# A minibinder against a DUF3237 protein: reading the interface

A leucine on one of the target's helices is the most distinctive residue of this site, with side chains from all three binder helices gathered around it. The target is a DUF3237 domain-containing protein from an Acidobacteriota bacterium, possibly one domain of it, and the binder is a 69-residue miniprotein. All structures and outcomes here are computed predictions, untested by experiment.

Target sequence: MSETMSVQELVYDETVQLTEMTDFGIDLQSALSGTKAIPPEGVRVNVRFEGELTGPKLKGKIVGTDYLLVRGDGVAKLNVHGVITTDDGERIAFHADGVSIPQEGSPTSQVRENVTLHTAASKYSWVNRLQFWATGQADLSTRKVTLKGYSA

Starting binder: SLEELDRRFKEALNQFLEQNRERLEGANSPEEMIQLFEEFKAFLRARGIPTEKVKSHLFYRIVQLFLSQ

Predicted structure:
Amino acid sequence: MSETMSVQELVYDETVQLTEMTDFGIDLQSALSGTKAIPPEGVRVNVRFEGELTGPKLKGKIVGTDYLLVRGDGVAKLNVHGVITTDDGERIAFHADGVSIPQEGSPTSQVRENVTLHTAASKYSWVNRLQFWATGQADLSTRKVTLKGYSA
Amino acid sequence: SLEELDRRFKEALNQFLEQNRERLEGANSPEEMIQLFEEFKAFLRARGIPTEKVKSHLFYRIVQLFLSQ
């Protein structure tokens, strides 16, 4: 029996552009052809990104890297490290883990993340005591990801 | 043989990607990418390459990698 997840407060809208990718000798082409399965270790891709947070509670720029692992079932396991630079010049460390779930017949994936934030900046120290979660979509046709982050 | 099928598939995939690079770079909607995937499957069928195991999400990731090079 499941409980409804409690969502307390919208913290940020995030829009990022995927900028560069580093592969590690991936043979996804054989997986696409159906001649080989995705290997049991998964397929790693590091994806660099940049973008913005537009509030309501965090506003600024974000840059980072997703140390992404494609599982044998096609789900991407996400591991994101980044830096938020707020509009007023403070820096917040951003970490997220989660999943990107492909949708059959669509170049859009559903994204679900747990987020932790860290800063020594007194104006933003409230982030250090909270857990965040985010939901949204990755659109491969535009190479953009849009997310909404909430405090728990 | 699976080895020969894999070789033919990779050759066709590379040809399709290079022939359609501008369209892939310029695609700006899910519908355009879906159409390109269907065209890829038709490209394979015209070459006698089976398409029943070809998964769209892997194609989209391969395109993303191709365009990031």

The leucine is target L32, initially surrounded by binder F9, L13, F40, V54, L58, F59 and I62. Elsewhere, binder P30, M33, I34 and Y60 meet the target loop bearing P107, and the end of binder helix 3 lies against target M21. Each mutant is made from, and compared with, the best design so far, called the working design. Swaps always refer to the binder.

## Helix 1 and the region entering helix 3

S56→Y is predicted to bind worse. The serine, early in helix 3, only grazes target E104 and G105, and with tyrosine the binder cannot be placed reliably. A large ring may be hard to fit beside this target loop.

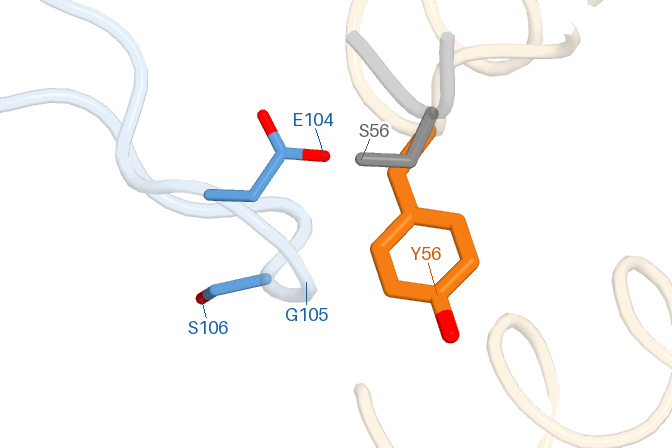
S56→Y near target E104, G105 and S106, with the old side chain gray, the new one orange and target residues blue. Dashes in these pictures mark polar contacts in a single prediction; some don't hold up in repeat predictions, and the text doesn't count them.

With L2→S, the modelled interface is about as good as before, and the swap is not kept. The leucine in helix 1 just brushes target T35, while serine has no consistent partner. Binder L5 and D6 stop resting against T35, and hydrogen bonds appear from binder N14 to target Q29 and between the backbones of binder K55 and target L32.

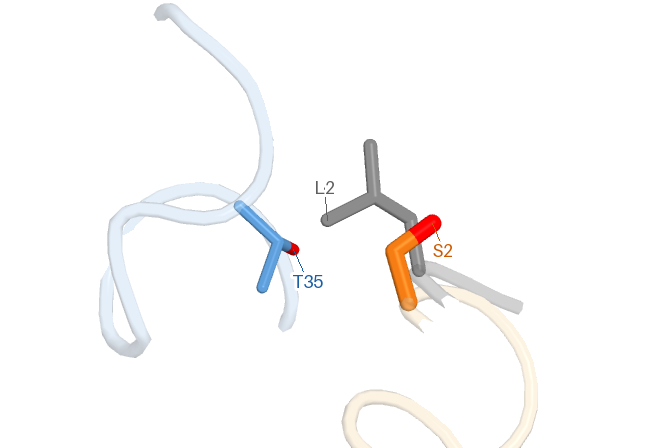
L2→S beside target T35.

The modelled interface deteriorates sharply with K53→F. This loop lysine lies against target G34, but the mutant has no dependable placement. A rigid aromatic ring may suit this edge less well than a flexible, charged chain that can reach water.

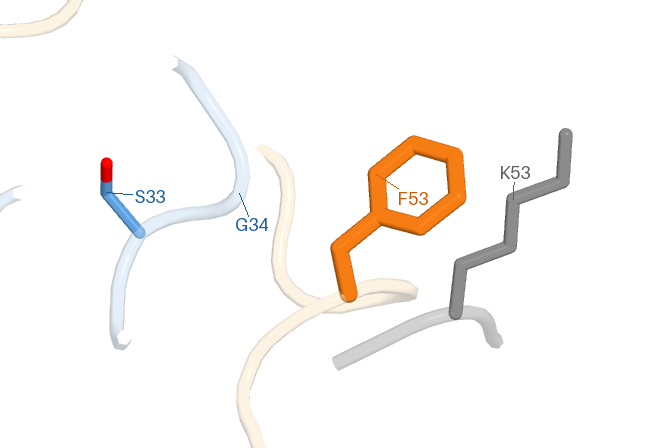
K53→F beside target S33 and G34.

L5→F + F9→K is predicted to bind far worse. In helix 1, L5 rests on target T35 and F9 covers target L32 and S33; the mutant's position is uncertain. Putting a charge against a leucine is a plausible cost, but this pair cannot separate the two swaps.

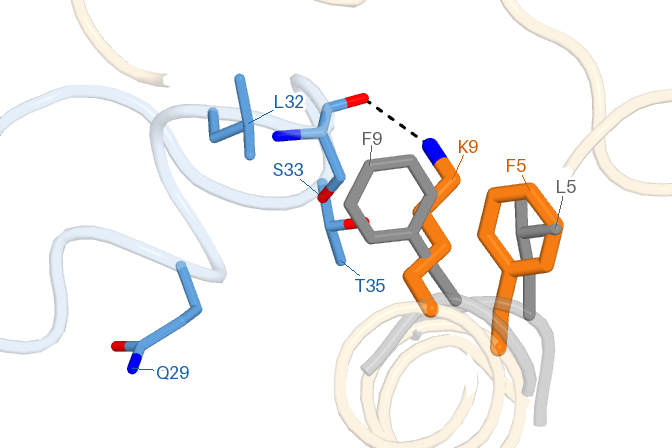
L5→F + F9→K near target L32, S33 and T35.

## The M21 patch and the L32 cluster

Q64→S improves the modelled interface. Glutamine in helix 3 touches target M21 and R143, whereas serine touches only M21. Binder S68 now meets target E20, and the K55 backbone bonds to that of target L32, although binder D6 and K53 lose packing against target T35 and G34. The smaller side chain may let the helix settle more comfortably. S64 joins the working design.

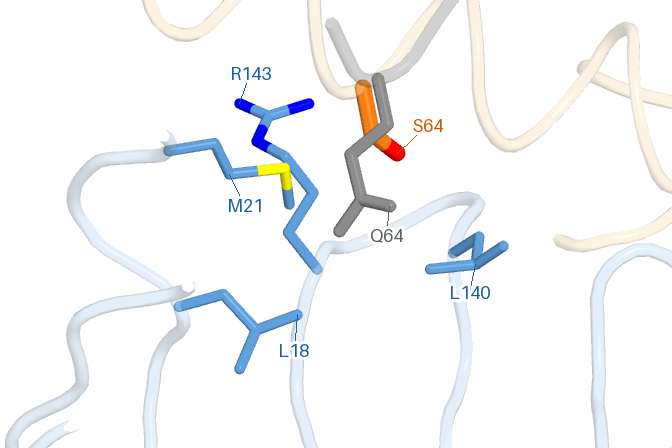
Q64→S among target M21, L140 and R143.

Predicted binding is far worse for F9→S. Without the ring over target L32 and S33, no trustworthy arrangement of the complex emerges. This swap isolates position 9 and suggests that its broad nonpolar surface matters, since serine is too small and polar to cover a leucine.

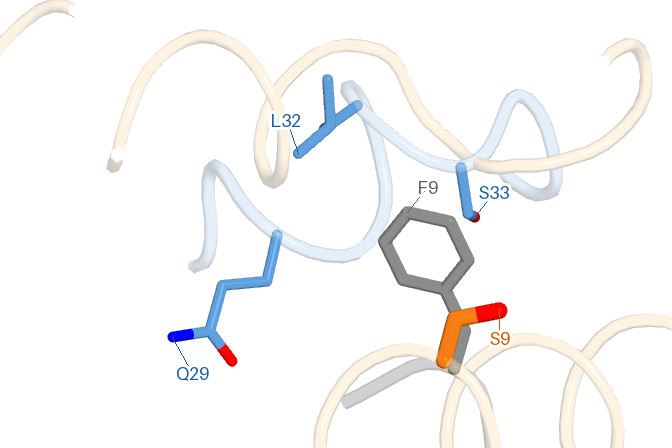
F9→S, laid onto the earlier design's pose, near target Q29, L32 and S33.

V54→I leaves predicted binding essentially unchanged. Both branched side chains reach target L32 from the loop before helix 3, and binder R61 picks up target L28. The extra carbon seems tolerated without being useful, so valine stays.

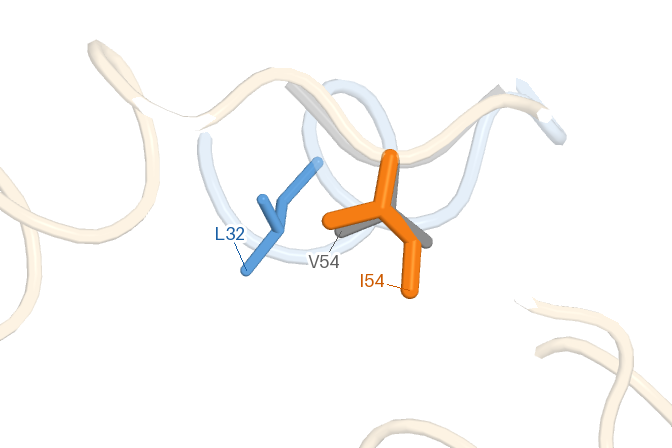
V54→I beside target L32.

## The target loop around P107

P30→M is predicted to bind much worse. At the start of helix 2, methionine touches target P107 just as proline does, while binder F59 loses target L32. Those changes hardly explain so large a drop. Proline's compact ring may help define how this helix begins.

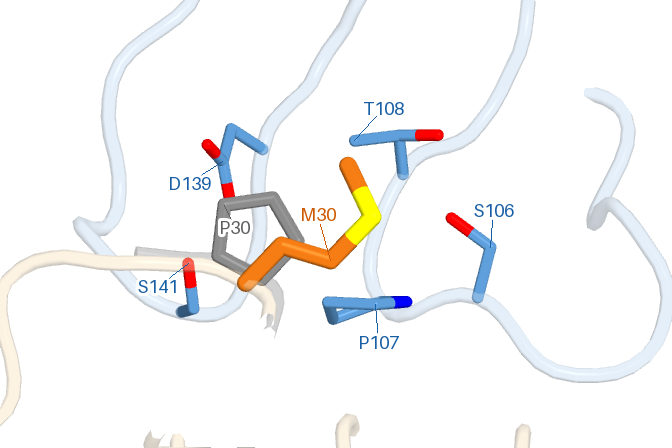
P30→M near target S106, P107 and S141.

With Y60→R, the modelled interface deteriorates severely. The tyrosine in helix 3 lies across target S106, P107 and L140, and the arginine mutant cannot be positioned with confidence. Aromatic rings stack well on proline, and a flexible, charged chain probably cannot replace that flat surface.

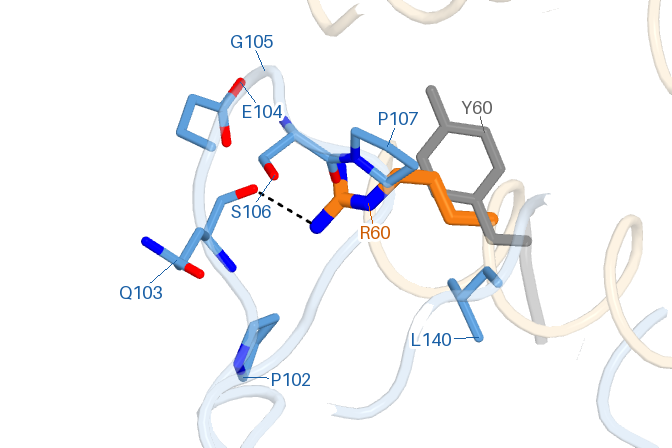
Y60→R among target S106, P107 and L140.

P30→F, too, is predicted to bind far worse. Phenylalanine keeps target P107 and adds S106, and binder L65 gains target I26, so the contacts do not account for the result. Both larger hydrophobic replacements fare badly, which points toward proline's shape or backbone constraint.

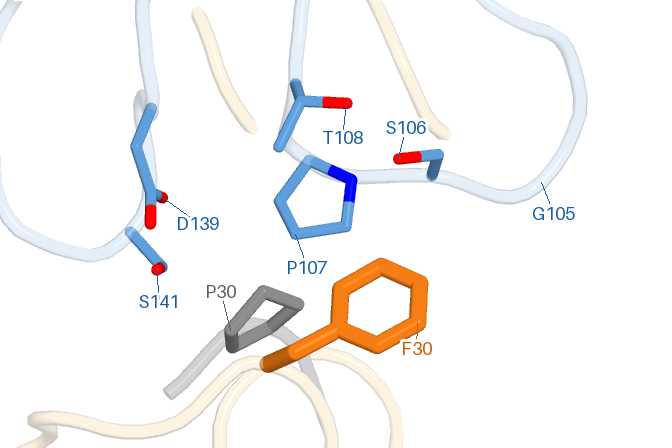
P30→F near target S106, P107 and S141.

## Helix 1 and the loop that follows

The double mutant D6→E + A27→V is predicted to bind better and becomes the working design. In helix 1, glutamate keeps the hydrogen bond to target S30, loses the one to T35, and remains near the like charge of target D27. In the loop, valine sits against target S141, which alanine scarcely reaches. Binder S68 gains a backbone hydrogen bond with target M21, and binder Q69 bonds to target D23, while binder F59 slips off target L32. This mutant alone cannot apportion the credit.

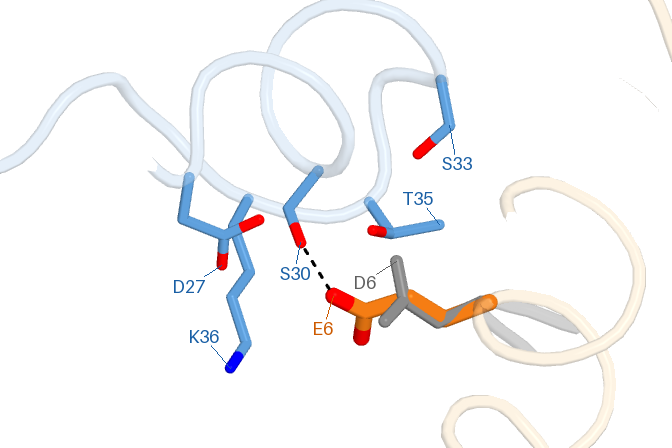
D6→E near target D27, S30 and T35.

Reverting with E6→D makes no real difference to the modelled interface. Aspartate hydrogen-bonds to both target S30 and T35, and the close approach to target D27 disappears. Since either acid serves, the preceding gain probably comes from binder V27. The working design retains E6.

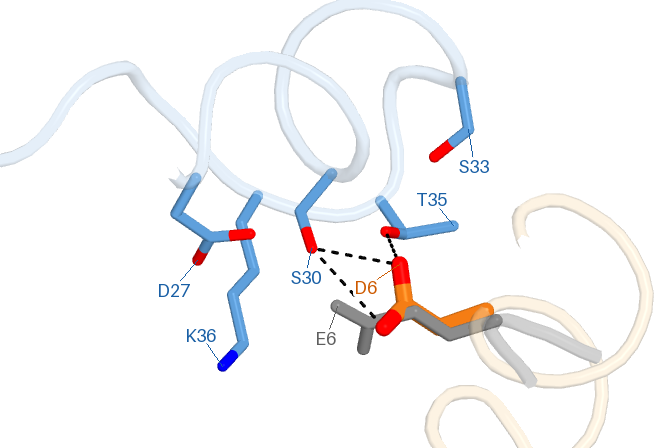
E6→D near target D27, S30 and T35.

## Along helix 3 and across to helix 1

L58→Y + F59→L is predicted to bind far worse. In helix 3, L58 sits against target A31 and L32, while F59 by now only skims L32. The mutant finds no reliable docking. Tyrosine may crowd the target helix, or losing F59 may unsettle the binder's core; the pair cannot tell us which.

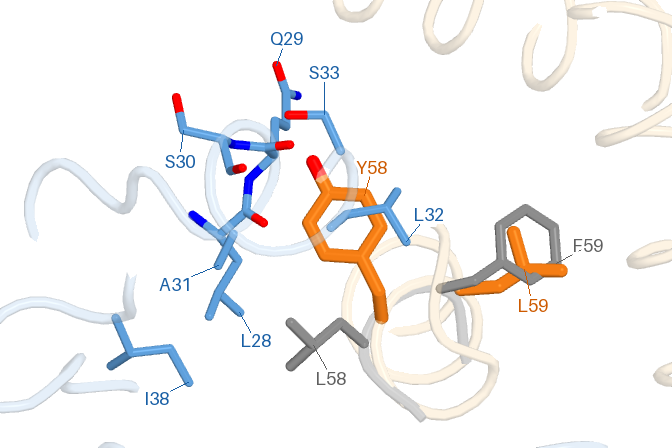
L58→Y + F59→L, laid onto the earlier design's pose, near target A31, L32 and I38.

The modelled interface holds roughly level with L67→Y, which is not carried forward. Late in helix 3, leucine touches target R143, whereas tyrosine only grazes target Q29. Binder R61 gains hydrogen bonds to the backbone of target G74 and S100, and binder S64 reaches target L140. Against that, binder E6, K10 and V27 lose contacts with target S30, Q29 and S141, respectively. The gains and losses may cancel.

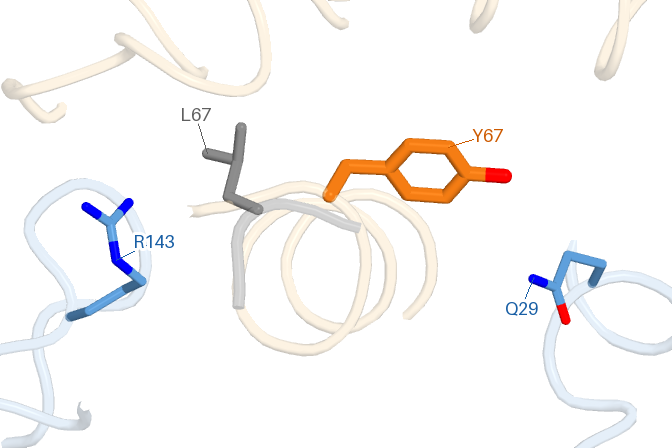
L67→Y with target Q29 and R143.

For V54→W, predicted binding is much worse. The loop valine fits against target L32, but with tryptophan the complex has no well-defined arrangement. Given that isoleucine is tolerated, this space probably accepts one extra carbon but not a double ring.

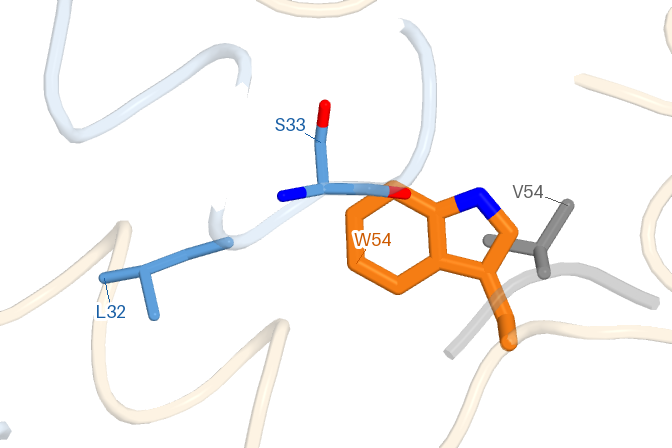
V54→W beside target L32 and S33.

L58→M is predicted to bind better. Methionine preserves this helix 3 position's contacts with target A31 and L32 and extends to I38. Binder R61 also bonds to the backbone of target G74, and binder L65 exchanges target V45 for D23. A longer, unbranched chain can plausibly reach nonpolar surface that leucine misses. M58 enters the working design.

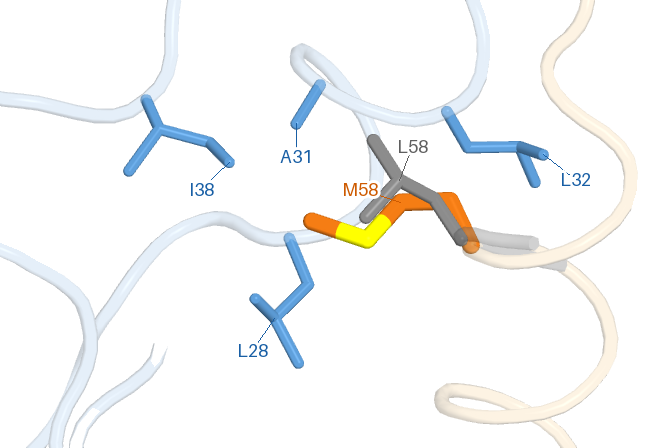
L58→M among target A31, L32 and I38.

The modelled interface deteriorates with F9→N. Asparagine in helix 1 still touches target S33 but no longer reaches L32. The drop is milder than with serine, though the working design has changed in between. Both results fit a need for nonpolar cover over that leucine.

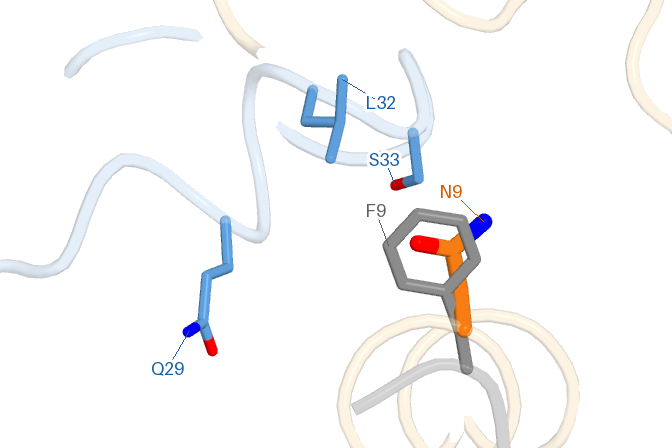
F9→N near target Q29, L32 and S33.

L67→P is predicted to bind far worse. Proline still touches target R143, but binder S64 loses target M21 and R143, and binder L65 loses target D23. New contacts from binder H57 to target P107 and L140, and from S64 to L140, do not compensate. Proline lacks the backbone NH that a helix uses for hydrogen bonding, so it probably distorts the end of helix 3.

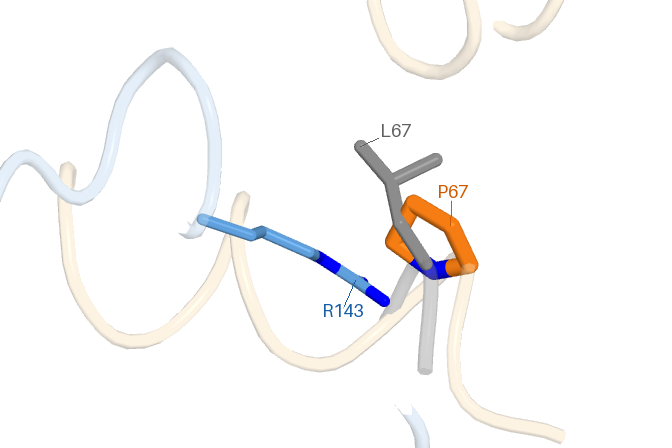
L67→P beside target R143.

## What this target wants

The best design overall carries D6→E + A27→V + L58→M + Q64→S. It is predicted to bind far better than the start, and its interface is modelled with confidence.

Final binder: SLEELERRFKEALNQFLEQNRERLEGVNSPEEMIQLFEEFKAFLRARGIPTEKVKSHMFYRIVSLFLSQ

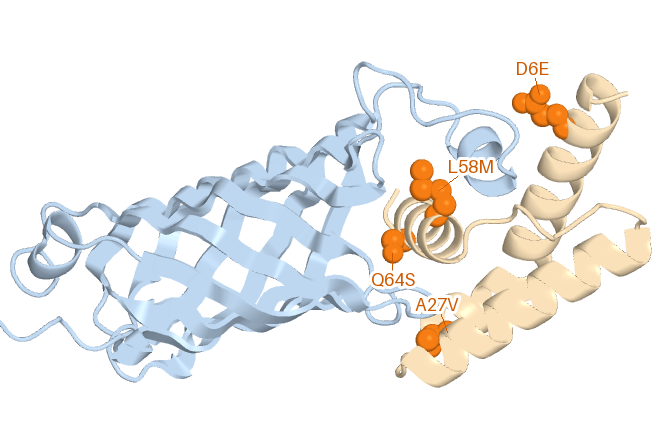
The whole final complex, with the target pale blue, the binder pale orange and side chains that differ from the start as orange spheres.

The predictions favor a fitted hydrophobic cluster around target L32. That means phenylalanine at binder position 9, valine or isoleucine at 54, and methionine at 58 reaching target I38. Binder L13, F40 and I62 complete the cluster but are untested. Around target P107, the predictions favor binder P30 and the aromatic Y60, and probably V27 against nearby target S141. Beside target M21, they prefer a small serine to glutamine at binder position 64.

Polar contacts border these patches in the model: binder K10 forms a salt bridge with target D27, and binder N14, K55, R61, S68 and Q69 supply hydrogen bonds, though none is tested directly. Binder position 2 tolerates serine, 6 takes either acid, and 67 accepts leucine or tyrosine.

The predictions argue against polar residues at binder position 9, arginine at 60, large hydrophobic replacements for P30, bulky rings at 53, 54 and 56, and proline at 67.